# Fitting a minibinder around an arginine and a hydrophobic helix

An arginine stands on a short helical turn in our target, a polyketide cyclase/dehydrase/lipid transport protein from Actinoplanes. Its side chain offers a charged tip, a flat face and a long hydrocarbon stalk. Nearby lie a loop bearing a tyrosine and a helix lined with hydrophobic residues.

The target sequence: MNAADPSERETAVTDARIVDVEQSDGRVVVRVLAAGTTTVAVVERLHDPRVHPHIPIGTRERQHLRMMVDDIPVRLRPGAGRYSRHSYRVVAEHEGHAYLYRPKSPDTSRLLRDGFRLGDFTITSRGEVDADWHGEPGPVDVAVGHALAAAFGAGANFFLVSLLDLVSQAEPAH

The starting design, a helical minibinder of 81 residues: GERERRLMEGIRKLARRLAALMKKEGEENMTPEERAYDTSPAFLAMILDLMADLYLEKQGAPPLSPENREELKREFIALFR

Backbone model:
């Protein structure tokens, strides 16, 4: 369930926040409408790097990525995405706050701000992002979380790409 | 039987290689606290399950017995102490 379907849930109807996520090749735009104000987060792939099709935004290399919230830069530091859960972390620094987005389970990642848990993001079987927030996140928190989830995915499923590479190089069973 | 033993050895070989890669990355890039978080037994068990499933699919093989699957997970976790 997401907040964009108010006809199905009491919480969706009483939630004054609407989240819209647009994705295209190399670009994520998240719009959060709350109390008549729109907060916009953008993640873009820059130049023509090698594109990794299993990464939604196409790359984890920070020199080829730009992130903004309402035209204010976010310092984005993605991990390289290798053979550790740690390597799939993404750090995003914005206006004095440090966000940490990290894998929690095969399909879920956790967003923290300044060390405090904000919420969990799950990728559904249909590729949609479902957010489960702790407490009362602000519109910027919501925009950052959805942007990171859309750009980098959720959970340890991207660790699966590294495992596929490892297995593909395995000798046949003898 | 014999096929299952060969599959188990294939998975063990991959598990040892994966453990080496994970340890090297941890030593080069993580604090002790981060390494402990990254290599919890529950997470390692999940990773071994994923890798084993991928290997078996590549081999066109049926699932291993639950007993053998648990043995592989215990062995993998033990590589991290």

Every structure and outcome here is computed, and none has been checked by experiment.

In the starting model, the binder's first helix runs from the target's C-terminal end to target Tyr83. Its second helix meets the arginine, Arg85, and its third lies along the target's hydrophobic helix, from Ala156 to Val167. A script chooses the mutations, and each mutant is built on and compared with the best design so far, called the baseline.

## Between the arginine and the hydrophobic helix

Changing binder phenylalanine 43 to tyrosine leaves the predicted stability of the complex about the same. Phe43, on the third helix, rests against target Arg85. Tyrosine keeps that contact and also reaches target Phe159, so there seems to be room for a hydroxyl but little reward for it. The baseline keeps phenylalanine.

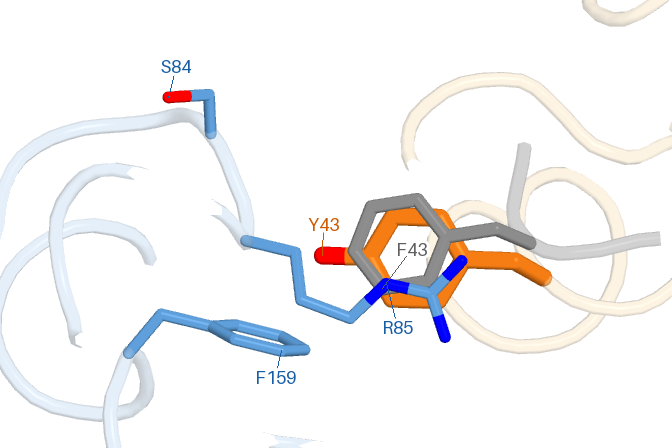
Binder phenylalanine 43 to tyrosine, with the old side chain in gray, the new one in orange, and target Ser84, Arg85 and Phe159 in blue. Each close-up shows one of several predicted models, with close polar atoms joined by dashes; only those that persist from model to model count as bonds in the text.

The next mutant changes binder methionine 22 to tryptophan and isoleucine 47 to tyrosine, and modelled binding moves upward. On the first helix, Met22 touches target Tyr83, whereas Trp22 lies against Ser84 and Arg85. On the third, Tyr47 keeps the isoleucine's contact with target Phe159, adds Leu163 and hydrogen bonds to the backbone of Tyr83. Binder Asp38, meanwhile, stops pressing against the arginine.

The larger rings plausibly fill the space between the target's loop and helix, though neither mutation can be credited alone. Both enter the baseline.

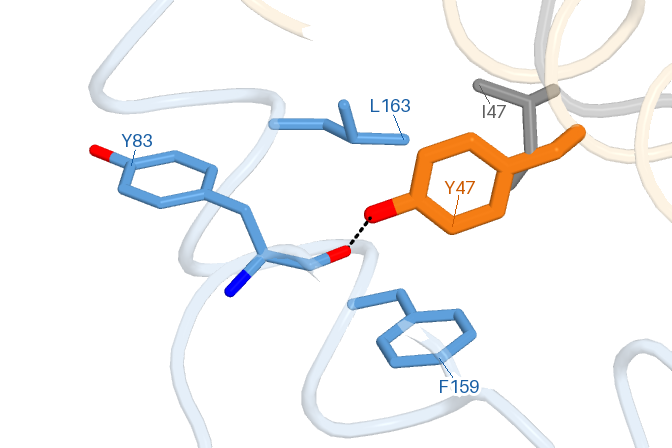
Binder isoleucine 47 to tyrosine, beside target Tyr83, Phe159 and Leu163.

## Along the target's C-terminal stretch

With binder leucine 54 changed to tryptophan, the modelled complex seems more tightly bound. Leu54, farther along the third helix, touches target Leu163 and Leu164, while Trp54 touches only Leu164.

Other contacts shift too. Binder Trp22 gains target Tyr83, binder Glu25 forms a salt bridge with target Arg82, and binder Tyr37 hydrogen bonds to target Arg102. In exchange, binder Leu14 leaves target Ala170, and binder Asp38 and Tyr47 lose their hydrogen bonds to the target backbone at Arg85 and Tyr83, respectively. The local contacts do not explain the gain, which may come from the bulky ring reseating the binder. Trp54 is carried forward.

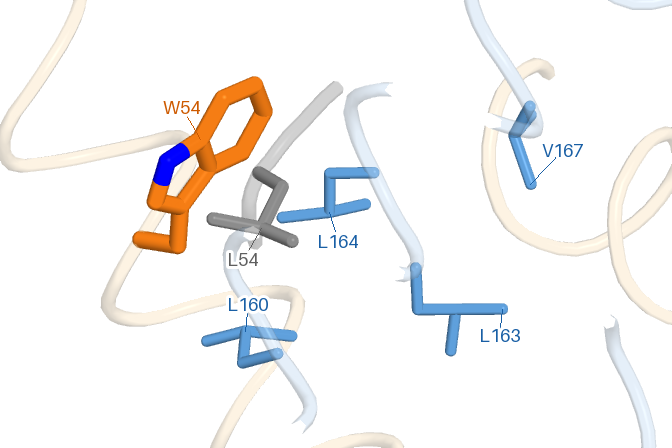
Binder leucine 54 to tryptophan, with target Leu160, Leu163, Leu164 and Val167.

As for binder leucine 21 to alanine, predicted binding is essentially unaffected. Leu21, on the first helix, sits against target Tyr83 and Ala170. Alanine retains only Tyr83, and binder Leu50 loses touch with target Ala156. A small residue that favors helices apparently suffices here, but with no clear gain the leucine stays.

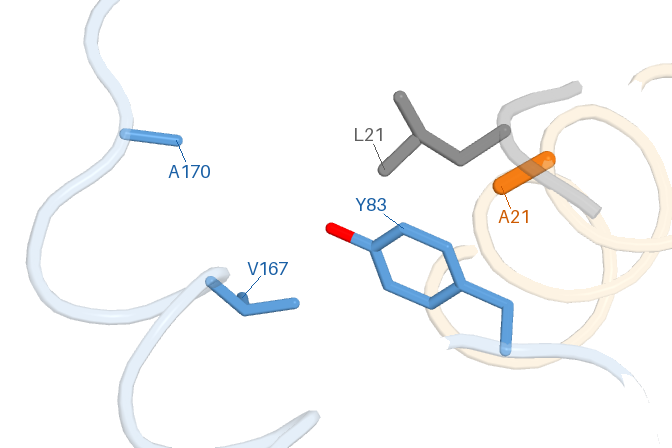
Binder leucine 21 to alanine, near target Tyr83, Val167 and Ala170.

Changing binder arginine 17 to methionine is predicted to stabilize the complex. In the baseline, this first-helix arginine leans on target Val167 and Ser168 and hydrogen bonds to the backbone of Val167 and Ala170. Methionine simply rests on Val167, and the bond from binder Tyr37 to target Arg102 also disappears.

Hydrogen bonds at an interface compete with water, and partly burying a charge is costly, so a nonpolar side chain may be the better neighbor for this valine. Met17 joins the baseline.

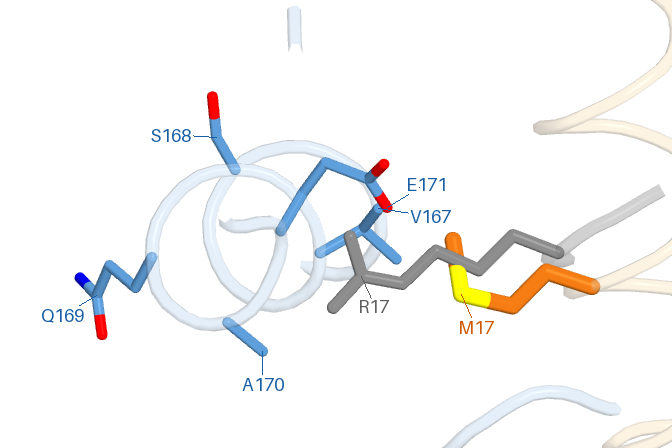
Binder arginine 17 to methionine, alongside target Val167 through Glu171.

## Around Arg85 and His86

When binder aspartate 38 becomes glutamate, computed binding moves sharply downward. Asp38, on the second helix, nestles against target Arg85 and His86. Its backbone hydrogen bonds to Arg85, and its side chain to the backbone of His86. The glutamate mutant cannot be placed reliably on the target, so its contacts are unknown. Since the charge is unchanged, the likely problem is reach: an extra carbon could carry the carboxylate past its partner. Asp38 stays.

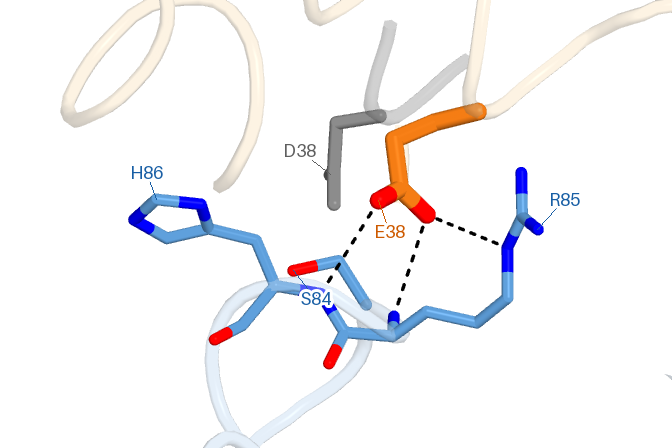
Binder aspartate 38 to glutamate, with target Ser84, Arg85 and His86.

With binder phenylalanine 43 changed to glycine, the predicted complex seems far more loosely bound. In the current baseline, the ring sits among target Arg85, Lys104, Ala156 and Phe159, linking the turn, a strand and the hydrophobic helix. Glycine yields no trustworthy bound structure. It probably leaves a cavity and may also weaken the binder's helix, and the mutant is dropped.

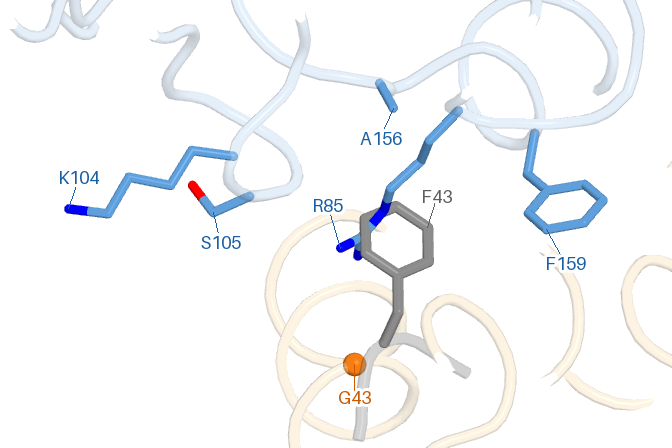
Binder phenylalanine 43 to glycine, among target Arg85, Lys104, Ser105, Ala156 and Phe159.

For binder aspartate 38 to tyrosine together with threonine 39 to phenylalanine, predicted binding suffers badly. Thr39 is a loop residue with no lasting target contact, while Asp38 holds target Arg85 and His86. The mutant's position on the target is uncertain. A tyrosine is unlikely to reproduce aspartate's short reach, but the new phenylalanine may share the blame. Neither is kept.

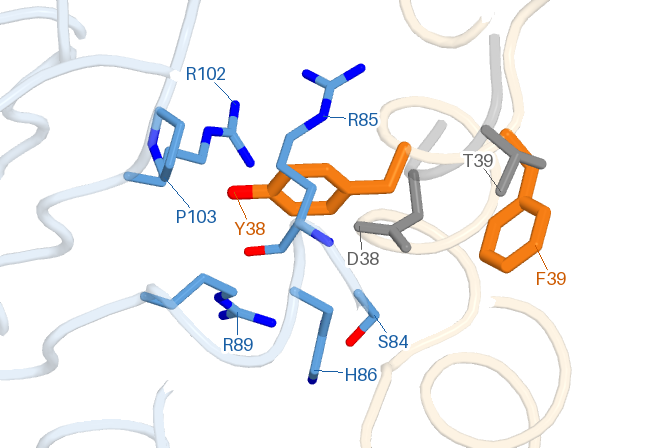
Binder aspartate 38 to tyrosine and threonine 39 to phenylalanine, overlaid on the baseline pose near target Arg85, His86, Arg89 and Arg102.

Changing binder phenylalanine 43 to leucine destabilizes the modelled complex, though less severely than glycine does. Leucine holds on to target Arg85 but gives up Lys104, Ala156 and Phe159. Binder Tyr47 picks up target Arg85 and Pro106, yet binder Leu18 and Met46 part from target Leu163 and Ser105, respectively, and binder Tyr37 loses a hydrogen bond to the arginine. Hydrophobicity alone seems a poor substitute for a broad, flat ring, so Phe43 remains.

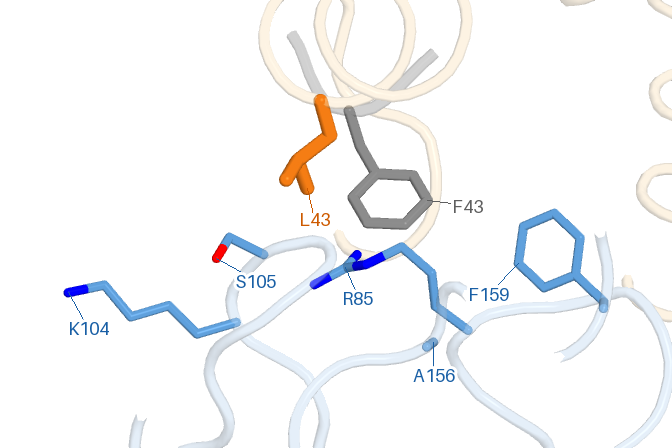
Binder phenylalanine 43 to leucine, with target Arg85, Lys104, Ser105, Ala156 and Phe159.

## The Tyr83 loop and the adjoining turn

After binder leucine 21 is changed to threonine, modelled binding falls steeply. Leu21 now rests only on target Tyr83, and the mutant has no dependable binding pose. Alanine was tolerated on an earlier baseline, so lost bulk is an unlikely explanation. Threonine is polar and branches right next to the backbone, a shape that helices accommodate poorly. The baseline is unchanged.

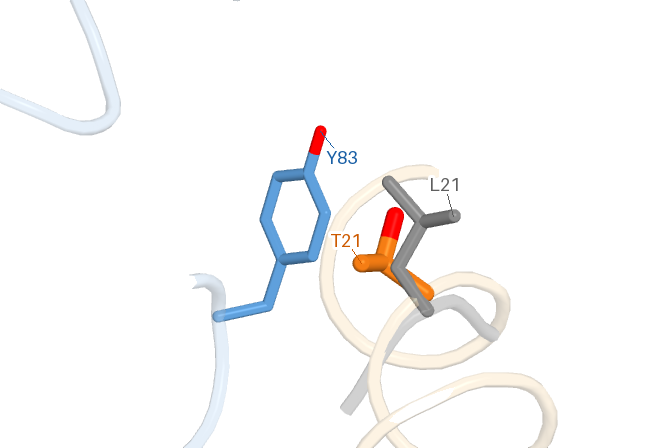
Binder leucine 21 to threonine, overlaid on the baseline pose beside target Tyr83.

With binder aspartate 38 changed to serine, the complex looks much looser in the prediction. The aspartate's hold on target Arg85 and His86 gives way to an uncertain placement. Serine can form hydrogen bonds, but it is shorter and uncharged, which suggests that being small and polar is not enough. It is not adopted.

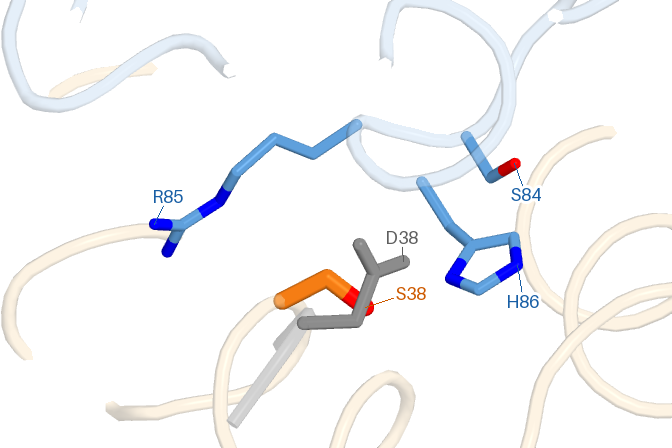
Binder aspartate 38 to serine, overlaid on the baseline pose with target Ser84, Arg85 and His86.

In the case of binder phenylalanine 43 to threonine, expected binding suffers heavily. No convincing complex emerges to compare with the baseline. Threonine is presumably too small to span the gap from target Arg85 to Phe159 as the ring does, and its branching may strain the third helix. Phenylalanine is retained.

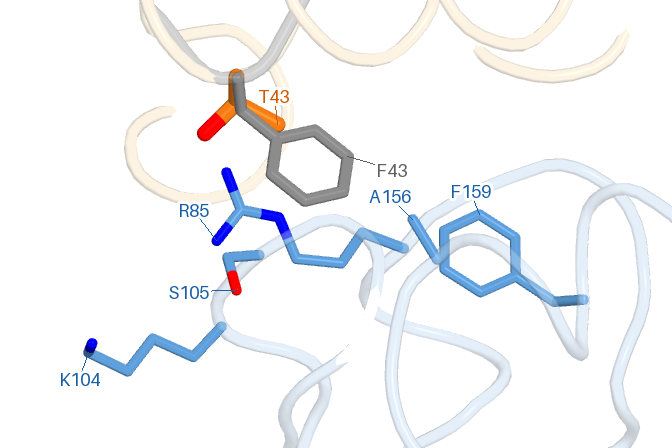
Binder phenylalanine 43 to threonine, overlaid on the baseline pose among target Arg85, Lys104, Ala156 and Phe159.

## Across the turn and the leucine patch

Changing binder aspartate 38 to glutamine and tryptophan 54 to methionine greatly destabilizes the predicted complex. The original residues meet separate parts of the target, Asp38 at Arg85 and His86 and Trp54 at Leu164, and the mutant's contacts cannot be assigned. Glutamine is longer than aspartate and neutral, while methionine offers less surface than tryptophan. The other position 38 mutants cast suspicion on glutamine, but the effects cannot be separated. Both are discarded.

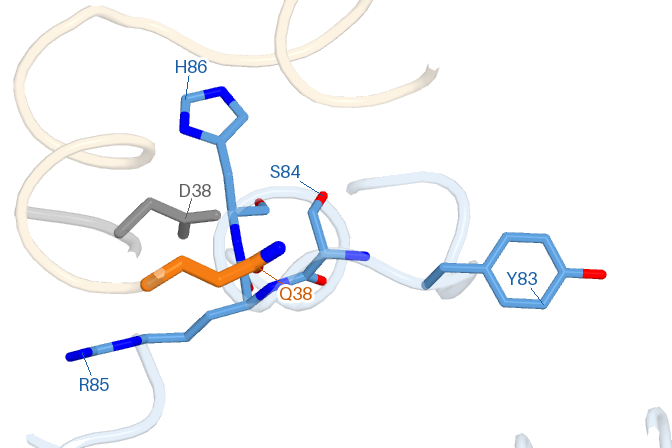
Binder aspartate 38 to glutamine, overlaid on the baseline pose by target Tyr83, Ser84, Arg85 and His86.

After binder leucine 18 to asparagine and tryptophan 54 to arginine, computed binding drops far below the baseline. Leu18, on the first helix, bridges target Tyr83 and Leu163, and Trp54 covers target Leu164. The model finds no reliable arrangement for the mutant. Both mutations bring polar groups to largely nonpolar surfaces, so either could be responsible, and neither is carried forward.

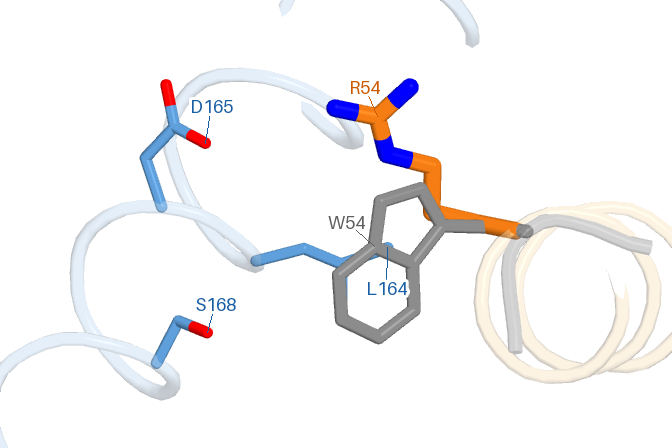
Binder tryptophan 54 to arginine, overlaid on the baseline pose near target Leu164, Asp165 and Ser168.

## From Tyr83 to the neighboring strand

With binder leucine 21 changed to valine, the modelled complex seems much more weakly held. Leucine's contact with target Tyr83 has no clear counterpart, because the mutant's pose is unresolved. Valine shares threonine's branched shape without its hydroxyl. Taken with the tolerated alanine, this points to branching near the backbone as a likelier problem than polarity. Leu21 stays.

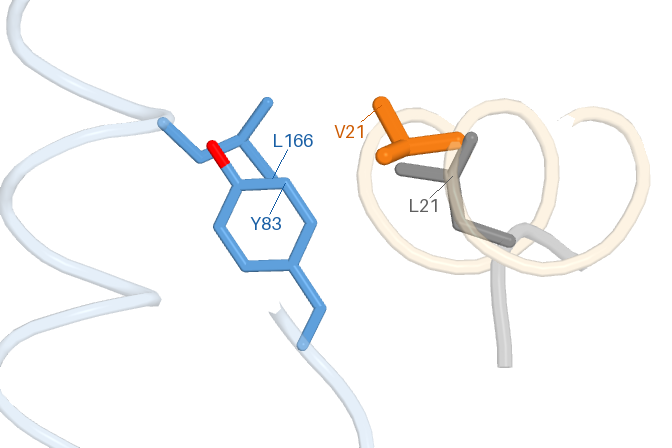
Binder leucine 21 to valine, next to target Tyr83.

As for binder tyrosine 37 to lysine with phenylalanine 43 to histidine, predicted binding suffers severely. Tyr37, on the second helix, lies against target Arg85 and Arg102 and hydrogen bonds to Arg85 through both backbone and side chain. Binder Phe43 flanks the same arginine. The mutant cannot be positioned with any certainty. Lysine may be repelled by the arginines, and histidine is smaller and more polar than phenylalanine, but their shares of the loss are unknown. The pair is set aside.

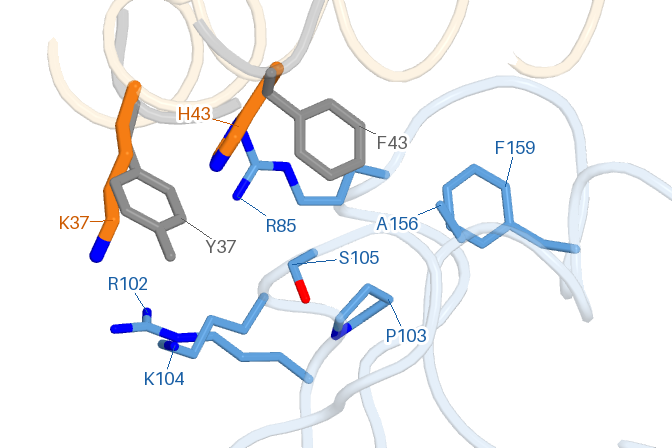
Binder tyrosine 37 to lysine and phenylalanine 43 to histidine, overlaid on the baseline pose with target Arg85, Arg102, Lys104 and Phe159.

Changing binder aspartate 38 to leucine is predicted to destabilize the complex strongly. No credible bound structure replaces the one in which Asp38 grips target Arg85 and His86. Leucine has a similar outline to aspartate, but its side chain cannot accept a hydrogen bond, so it would probably leave the His86 backbone without a partner. The baseline keeps aspartate.

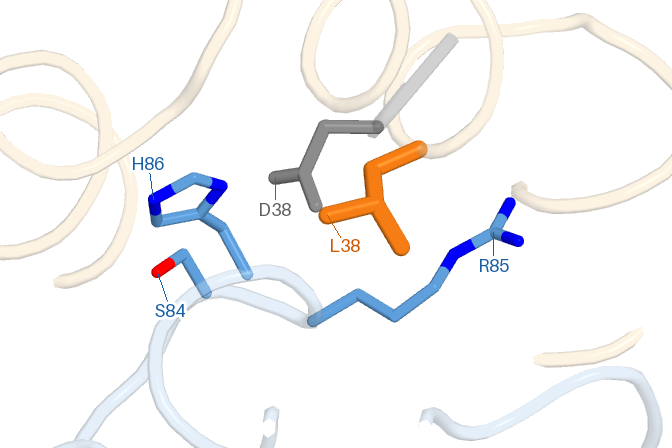
Binder aspartate 38 to leucine, overlaid on the baseline pose beside target Ser84, Arg85 and His86.

## The whole interface

The best design carries arginine 17 to methionine, methionine 22 to tryptophan, isoleucine 47 to tyrosine and leucine 54 to tryptophan. It is predicted to bind far better than the starting design, and its interface is modelled with confidence.

Its sequence: GERERRLMEGIRKLARMLAALWKKEGEENMTPEERAYDTSPAFLAMYLDLMADWYLEKQGAPPLSPENREELKREFIALFR

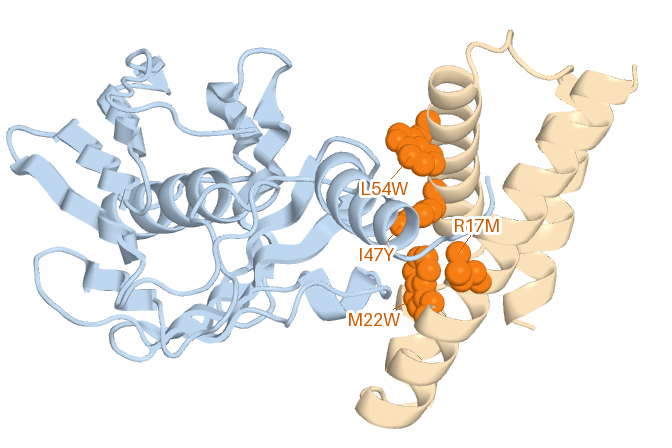
The final complex, with the target in pale blue, the binder in pale orange, and side chains that differ from the start as orange spheres.

Around target Arg85 and His86, the predictions favor a precise fit. Binder position 38 calls for aspartate, whose length and charge appear to suit the backbone of the turn: glutamate, serine and leucine each fare far worse. Position 43 prefers phenylalanine, with tyrosine comparable in the starting design, and smaller side chains are best avoided. Binder Tyr37 and Glu25 supply hydrogen bonds to the arginine and the adjoining loop, though neither is tested alone.

Over target Tyr83 and the hydrophobic helix, the predictions favor large aromatic residues at binder positions 22 and 47, taken as a pair, along with tryptophan at 54 against target Leu164 and methionine at 17 against target Val167. Binder Leu18, Met46 and Leu50 fill out this nonpolar face, and making 18 and 54 polar together is strongly disfavored. At binder position 21, facing target Tyr83, the predictions accept leucine or alanine and steer away from valine and threonine.